Interviewer: The target is a HotDog ACOT-type domain-containing protein from Clostridiales bacterium 38-18, and the binder is a nanobody. HotDog-fold thioesterases typically cleave acyl-CoA thioesters.
Target sequence: MLKTSRLIKSEDLNHHGTLFAGRMAEWFVEASFGAAAVAVKNPDQIVCLKVHGLEFRRPAKKGDLIELTAQIANHGRTSITVHCDAKSAISHEPYVSGFITFVNVDEMGNKQPHNLEISYETEELKRLNLEAKALK
Starting nanobody sequence: QVQLQESGGGLVQPGGSLRLSCAASGSISSLNVMGWYRQTPGNQRELVATITSGGLKIYADSLKGRFTISRENAENTVYLQMNSLKPEDTAIYYCKYLKITSDFRFKSYWGQGTQVTVSS

Computed backbone of the complex, before any changes:
């Protein structure tokens, strides 16, 4: 599990006064990549295979404090699927959630086993694991 | 294209310190990872430390505590503070820039390397 926080500033806003969707997507990918990279202990071995979509539930505004929580929800032999959730650090209102699949690769870019040993034993992780397994 | 300029290598006695720096220029991305790898003759490059554009740090387990990575995002510059240097730290140190594009493609760029030599 990796948690990161972002304070929404004027430079992050679109012309409607809400957070740019592109900025949120960058933070989402960065947090998710970080969770995978920390698990394998080498960012060079991790490349993005698929973003399974971002579900935008609420706009974020100037002065909002957002907490992104990224955790591994599923894995195959070479793949790592991360769930990321962005919520208000104060009210816990959801802003964005989604899944990203990364692949562990060698120096030539070919898929290779990551050898992670991860169990999905908490109620939250069991739910996320089922959701991640249903992704196409 | 991203260009990398390393500096700060050299000769140092055991127990000494060095600070490496690496400045990135060209087609910089807001989402990136910068870091240091090292290589000795006959061996593959090994991770030393990395830092994401958001400040997440990853160190090789054997080096944690002696080396500190930091970055200055306004100047796209990464630093490696190396303390308590040992002869086994002698290597060529390479800067790496991992570019993550707005469509989330990953591209790697390497510096030419800077020599660090630890000997009495």
């Amino acid at each position: 599990m990796l948690k990161t926080s972002r304070l929404i500033k004027s430079e992050d806003l679109n012309h409607h006064g809400t957070l740019f969707a592109g900025r949120m997507a960058e933070w989402f990918v960065e947090a998710s990549f970080g969770a995978a990279a920390v698990a394998v202990k080498n960012p060079d071995q991790i490349v993005c295979l698929k973003v399974h979509g971002l579900e935008f539930r609420r706009p974020a505004k100037k002065g909002d404090l957002i907490e992104l929580t990224a955790q591994i929800a599923n894995h195959g032999r070479t793949s790592i699927t991360v769930h990321c959730d962005a919520k208000s650090a104060i009210s816990h209102e959801p802003y964005v959630s989604g899944f990203i699949t990364f692949v562990n690769v060698d120096e030539m870019g070919n898929k290779q086993p990551h050898n992670l040993e991860i169990s999905y034993e908490t109620e939250e992780l069991k739910r996320l694991n089922l959701e991640a397994k249903a992704l196409k | 294209q991203v260009q990398l300029q390393e500096s700060g290598g050299g000769l140092v006695q055991p127990g000494g310190s060095l600070r490496l720096s690496c400045a990135a220029s060209g087609s910089i991305s807001s989402l990136n990872v910068m870091g240091w790898y090292r290589q000795t003759p006959g061996n593959q490059r090994e991770l030393v430390a990395t830092i994401t554009s958001g400040g997440l740090k990853i160190y090789a387990d054997s080096l944690k505590g002696r080396f500190t990575i930091s970055r200055e995002n306004a100047e796209n510059t990464v630093y490696l503070q190396m303390n308590s240097l040992k002869p086994e730290d002698t290597a060529i140190y390479y800067c790496k820039y991992l570019k993550i594009t707005s469509d989330f493609r990953f591209k790697s760029y390497w510096g030419q390397g800077t020599q660090v030599t630890v000997s009495s």
How does the starting design sit on the target?

Designer: It has no settled seat. The model doesn't commit to one placement, so I can't assign target contacts to its loops. Every structure and every outcome we discuss is a computational prediction from a structural model, likely but not verified by experiment. Residues are numbered sequentially along each chain.

Interviewer: The first variant carries L31H in CDR1 and G54N in CDR2. What happens?

Designer: It is disfavored by the calculation, so the parent sequence stays. L31H swaps a greasy side chain for a polar ring, and G54N adds a polar side chain where glycine has none. Neither version docks reliably, so contacts can't explain the result.

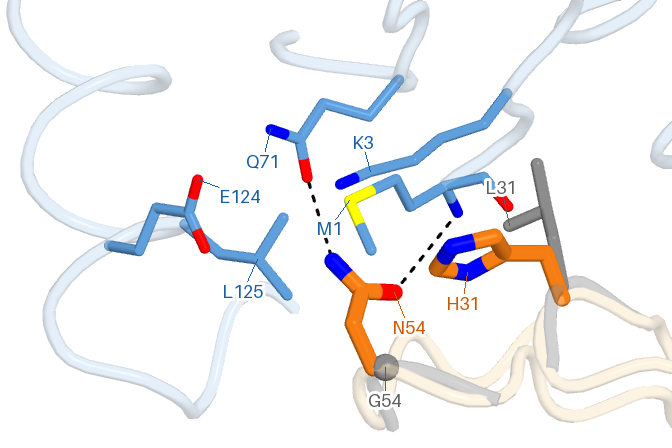
G54N and L31H, with the old side chains gray, the new ones orange and target residues M1, K3, Q71, E124 and L125 blue; the old binder is laid onto the new pose. Only one of the repeated predictions is pictured each time, with dashes for its possible hydrogen bonds; only those that persist from model to model count as bonds in the text.

Interviewer: Next come T52V and S53W in CDR2, with F104W in CDR3.

Designer: The calculation disfavors this one too, and the parent sequence is kept. Two small hydroxyl side chains give way to a greasy valine and a bulky tryptophan, while F104W enlarges an existing aromatic. There is still no dependable placement before or after, so I can't say which change hurts.

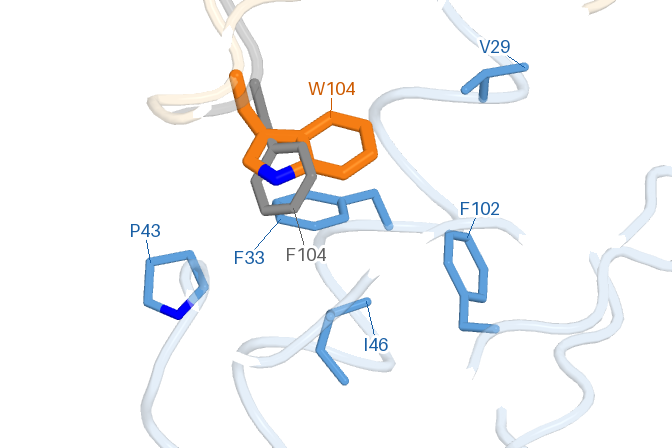
F104W near target residues V29, F33, P43, I46 and F102, with the old binder laid onto the new pose.

Interviewer: What about K96E and F104M, both in CDR3?

Designer: Disfavored by the calculation, and not carried forward. K96E reverses a charge; F104M trades a flat ring for a flexible chain. With the binder's position unresolved in both versions, no contact accounts for the outcome.

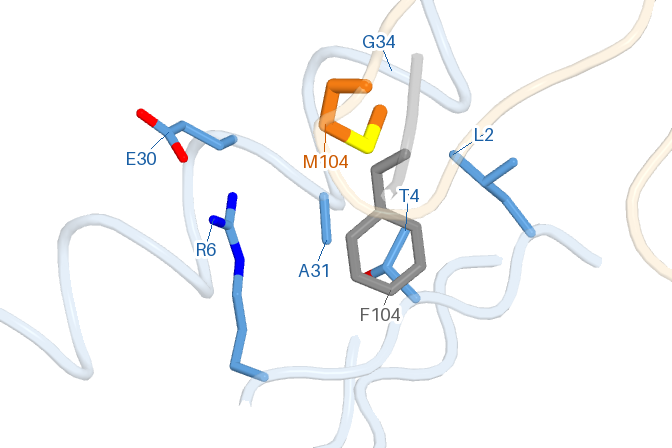
F104M near target residues L2, T4, R6, E30, A31 and G34, with the old binder laid onto the new pose.

Interviewer: Then S30N in CDR1 with L98M in CDR3, two fairly gentle changes.

Designer: Gentle or not, the pair is disfavored by the calculation, and the parent sequence doesn't change. S30N stays polar and uncharged, and L98M stays greasy. The model remains unsure where the binder goes, which leaves the reason open.

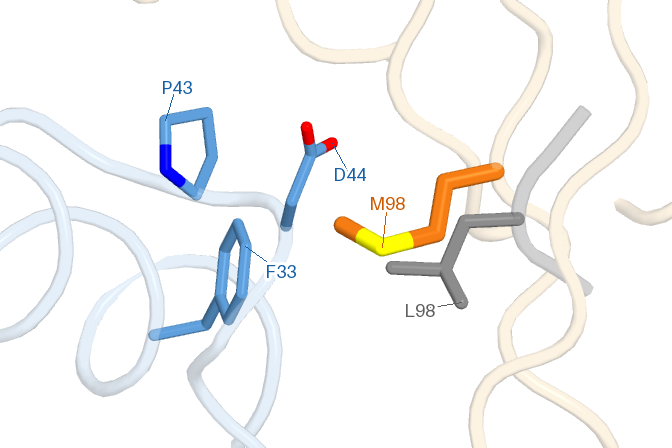
L98M near target residues F33, P43 and D44.

Interviewer: And G54A in CDR2 together with K107P in CDR3?

Designer: This variant is disfavored by the calculation, so it is dropped. G54A adds only a methyl group, while K107P removes a positive charge and puts in a rigid proline. Again, neither version gives a trustworthy interface to compare.

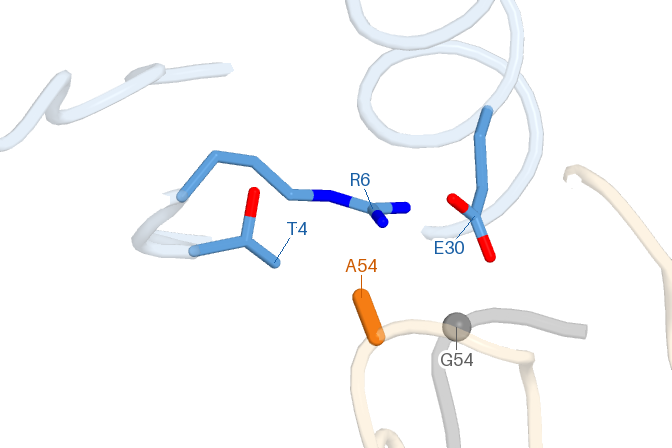
G54A near target residues T4, R6 and E30.

Interviewer: Now a single change in CDR1: S30R.

Designer: It is strongly favored by the calculation and becomes the parent sequence. S30 had no defined partner. R30 lies against the target's R23 and E26 and forms a salt bridge with E26, though R23 brings a like charge close. The likely reason is that a long, positive side chain can reach and pair with the target's acid. Since S30R is alone here, the credit is its own.

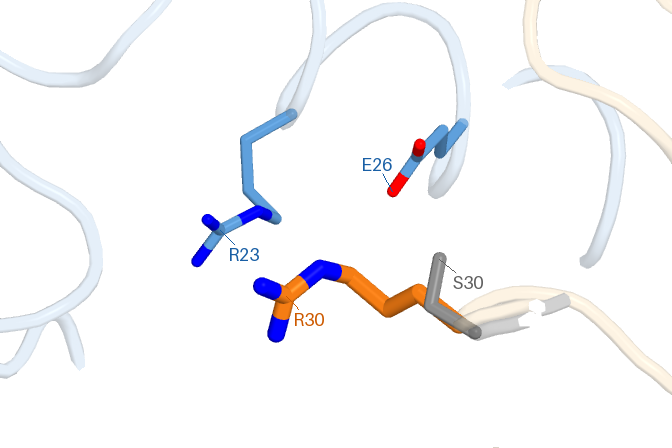
S30R near target residues R23 and E26.

Interviewer: On that new parent, L31V in CDR1 and L56I in CDR2 are tried.

Designer: Disfavored by the calculation; the parent sequence holds. L31 packs against the target's E26, V29 and E30, and V31 loses V29. At position 56, contact with the target's L2 stays, but G34 is exchanged for T4. Elsewhere, the binder's Y37 shifts a hydrogen bond from the target's N42 to D44, and F104 loses its packing on E26. Valine's shorter reach may contribute, but the two changes aren't separated.

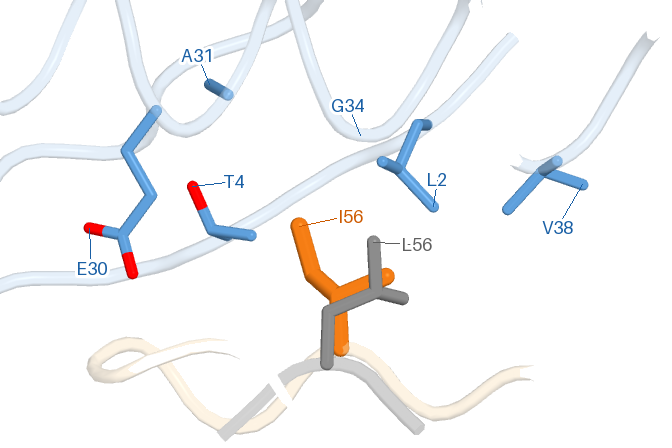
L56I near target residues L2, T4, E30, A31, G34 and V38.

Interviewer: Suppose L31V and L56I are joined by K57E, also in CDR2.

Designer: That is neither favored nor disfavored by the calculation, and the parent sequence remains. V31 again gives up the target's V29, while I56 keeps both L2 and G34. Position 57 has no lasting target contact as lysine or glutamate. The binder's S53 gains a hydrogen bond to the target's R6 as T52 loses one to E30, so gains and losses may roughly cancel.

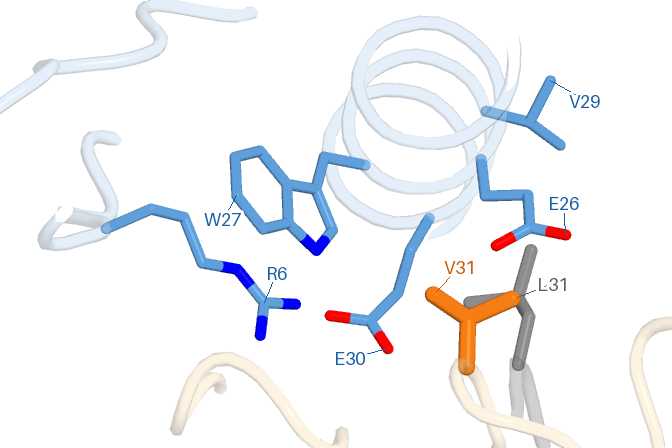
L31V near target residues R6, E26, W27, V29 and E30.

Interviewer: Next, I28V in CDR1 is paired with L56I.

Designer: Strongly favored by the calculation, and this pair is carried forward. Position 28 has no steady target contact before or after. L56 packs on the target's L2 and G34; I56 keeps L2 and exchanges G34 for T4 and E30. The branched isoleucine may suit this patch better, but the pairing leaves I28V's share unknown.

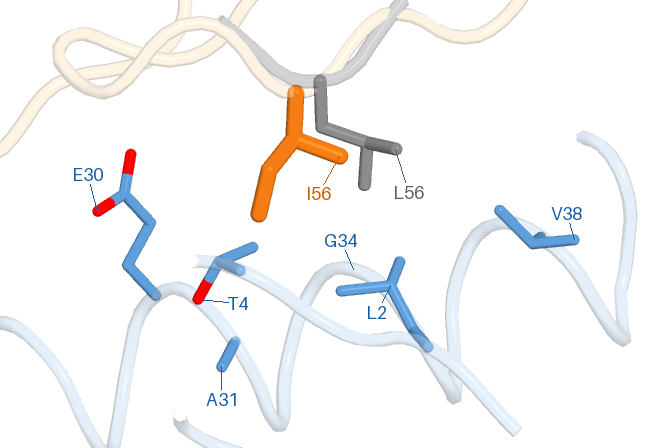
L56I near target residues L2, T4, E30, A31, G34 and V38.

Interviewer: With I28V and L56I now in the parent, how do L31V and K57E do?

Designer: The calculation disfavors them, and the parent sequence stands. V31 loses the target's V29, and E57 only grazes V38. The binder's R30 moves its salt bridge from the target's E26 to E11, and I56 no longer packs on E30. S53 gains hydrogen bonds to the target's R6 and, through its own backbone, to E30. With contacts moving both ways, the interface doesn't clearly explain the loss.

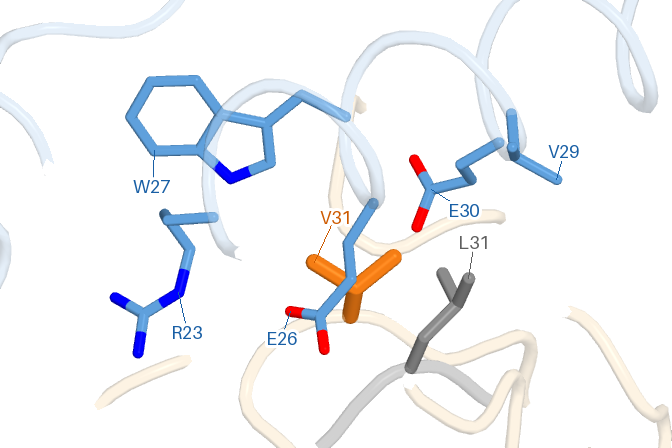
L31V near target residues R23, E26, W27, V29 and E30.

Interviewer: L31V returns, this time with K107I in CDR3.

Designer: This variant is strongly disfavored by the calculation and goes no further. V31 drops the target's V29 as before, and position 107 lacks a steady target contact in either form. R30 loses a salt bridge with the target's D12 and its packing on E26, though S53 gains hydrogen bonds to E30. These contacts don't account for so large a drop.

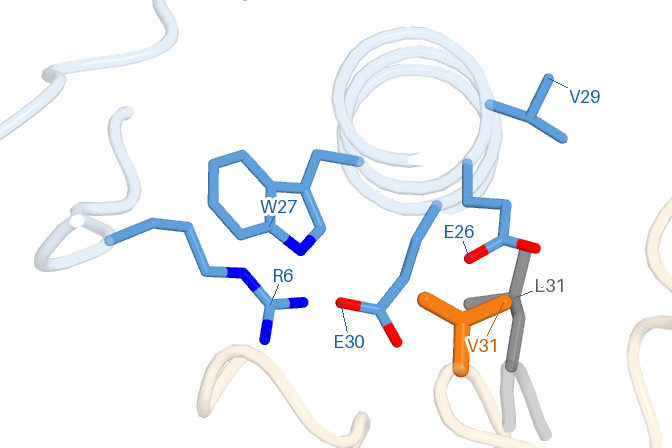
L31V near target residues R6, E26, W27, V29 and E30.

Interviewer: What if L31V comes with I100L and S108G, both in CDR3?

Designer: That combination is favored by the calculation and becomes the parent sequence. V31 still gives up the target's V29, and G108 loses S108's faint touch on D44. L100, however, packs on the target's E26, where I100 had no steady contact. R30 trades salt bridges with D12 and E26 for one with E11, and S53 gains a hydrogen bond to the target's R6. The new leucine contact may help, but no variant isolates it.

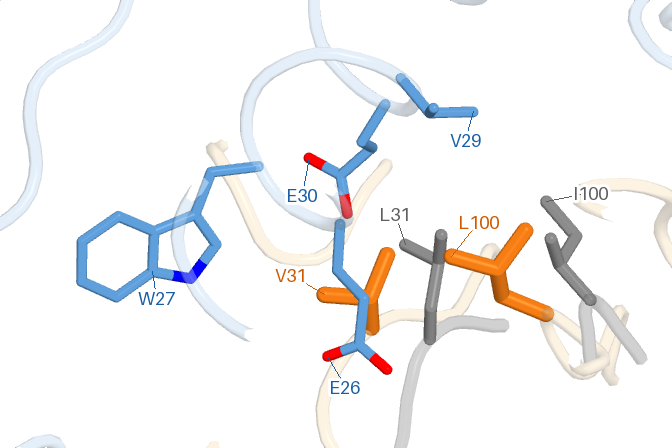
L31V and I100L near target residues E26, W27, V29 and E30.

Interviewer: From there, G54D in CDR2 and L100T in CDR3.

Designer: Strongly disfavored by the calculation; the parent sequence stays. G54 makes a backbone hydrogen bond to the target's E30, and L100 packs on E26. In the variant, the model loses its confidence in the placement and both contacts with it. A plausible reason is repulsion between D54 and the target's acidic E30, though L100T may matter too.

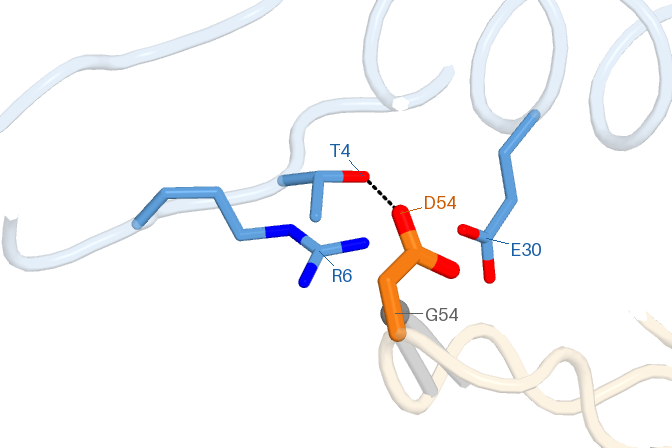
G54D near target residues T4, R6 and E30.

Interviewer: Now three changes: S53D in CDR2, with R105M and F106N in CDR3.

Designer: The calculation strongly disfavors the trio, which is set aside. S53 hydrogen-bonds to the target's R6 and E30; D53 gains a salt bridge with R6 but brings a like charge near E30. R105 packs on the target's V47 and hydrogen-bonds to the backbone of C48, whereas M105 only brushes V47 and G109. F106 gives up packing on F33, and N106 hydrogen-bonds to the backbone of I46 instead. Charge repulsion at E30 may contribute, but the three changes can't be ranked.

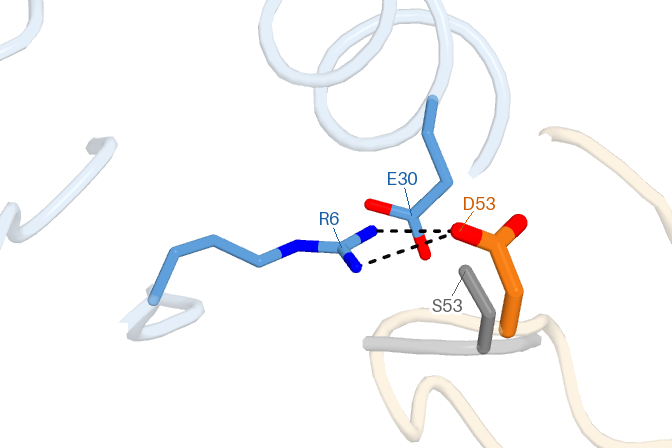
S53D near target residues R6 and E30.

Interviewer: Back to CDR1, with R30W and V31R side by side.

Designer: They are strongly disfavored by the calculation, so the parent sequence is unchanged. R30 has a salt bridge with the target's E11 and packs on E11 and R23; V31 packs on E26 and E30. With both replaced, no reliable placement survives. Tryptophan can't supply the positive charge that pairs with E11, which may be part of the reason.

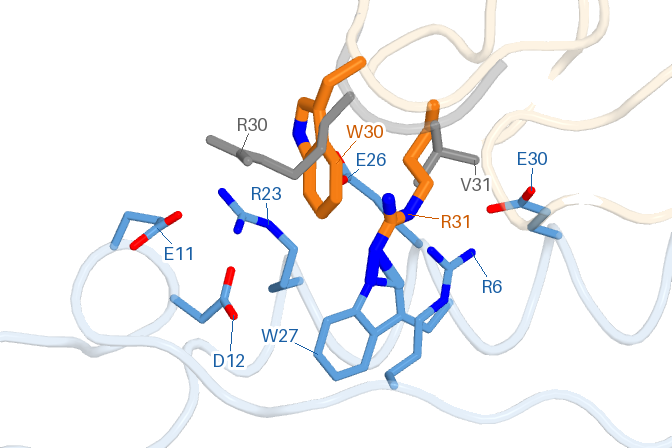
V31R and R30W near target residues R6, E11, D12, R23, E26, W27 and E30.

Interviewer: And in CDR3, L98S with L100G?

Designer: Strongly disfavored by the calculation, and not kept. L98 lightly touches the target's P43 and D44, and L100 packs on E26; S98 and G100 hold no steady contact. R30 shifts its salt bridge from E11 to E26, while T52 loses a hydrogen bond to E30 and S53 one to R6. Trimming two greasy side chains probably leaves too little surface to pack, though their shares are unknown.

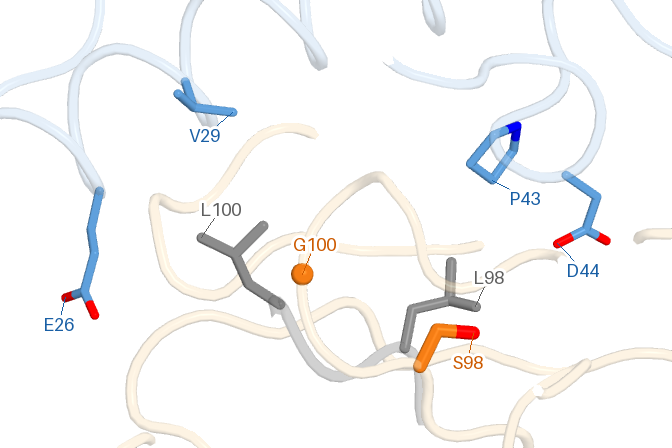
L100G and L98S near target residues E26, V29, P43 and D44.

Interviewer: How about T50S and S53D in CDR2, with R105Y in CDR3?

Designer: This one is strongly disfavored by the calculation, and the parent sequence is retained. S50 still packs on the target's P43, as T50 does. D53 again pairs with the target's R6 while crowding E30 with like charge. Y105 has no steady contact, so R105's packing on V47 and its hydrogen bond to the backbone of C48 are gone. Losing that arginine may be costly, but S53D is present too.

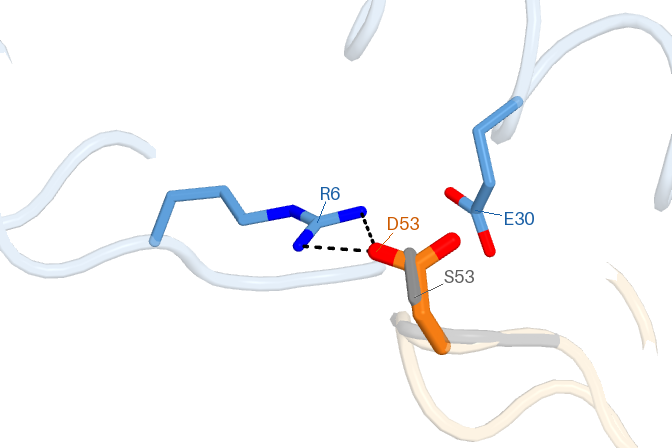
S53D near target residues R6 and E30.

Interviewer: Which sequence is the overall best?

Designer: The variant that brought in L31V, I100L and S108G, on top of S30R, I28V and L56I. The calculation strongly favors it over the starting design, and its modelled interface is confident.
Final nanobody sequence: QVQLQESGGGLVQPGGSLRLSCAASGSVSRVNVMGWYRQTPGNQRELVATITSGGIKIYADSLKGRFTISRENAENTVYLQMNSLKPEDTAIYYCKYLKLTSDFRFKGYWGQGTQVTVSS

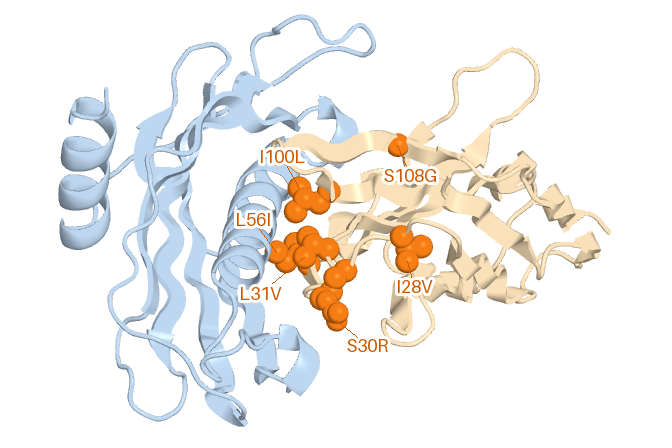
The whole final complex, with the target pale blue, the binder pale orange and the side chains that differ from the start shown as orange spheres.

Interviewer: So what does this target want from a binder?

Designer: The predictions favor a positive side chain at position 30, where it can pair with the target's acidic E11 or E26. That is the clearest lesson, because S30R was tested alone. Next to it, V31 works in the final design, but its advantage over leucine is unproven.

In CDR2, they favor small, uncharged residues beside the target's E30: T52, S53 and G54. Aspartate at 53 or 54 appears only in strongly disfavored variants, always with other changes. I56 suits the patch around the target's L2, T4 and G34, while T50 and I58 pack around P43, A37 and V38.

In CDR3, the predictions favor leucine at 100, an aromatic F104 against the target's V29, C48 and V51, R105 by V47 and C48, and F106 on F33. The replacements tried for these residues do poorly, though never in isolation. The binder's K96 pairs with the target's D44, and its D61 with K41, so it is sensible to preserve those charges.

What to avoid, then, is added negative charge near the target's E30, loss of the positive charge at position 30, and trimming of CDR3's greasy contacts.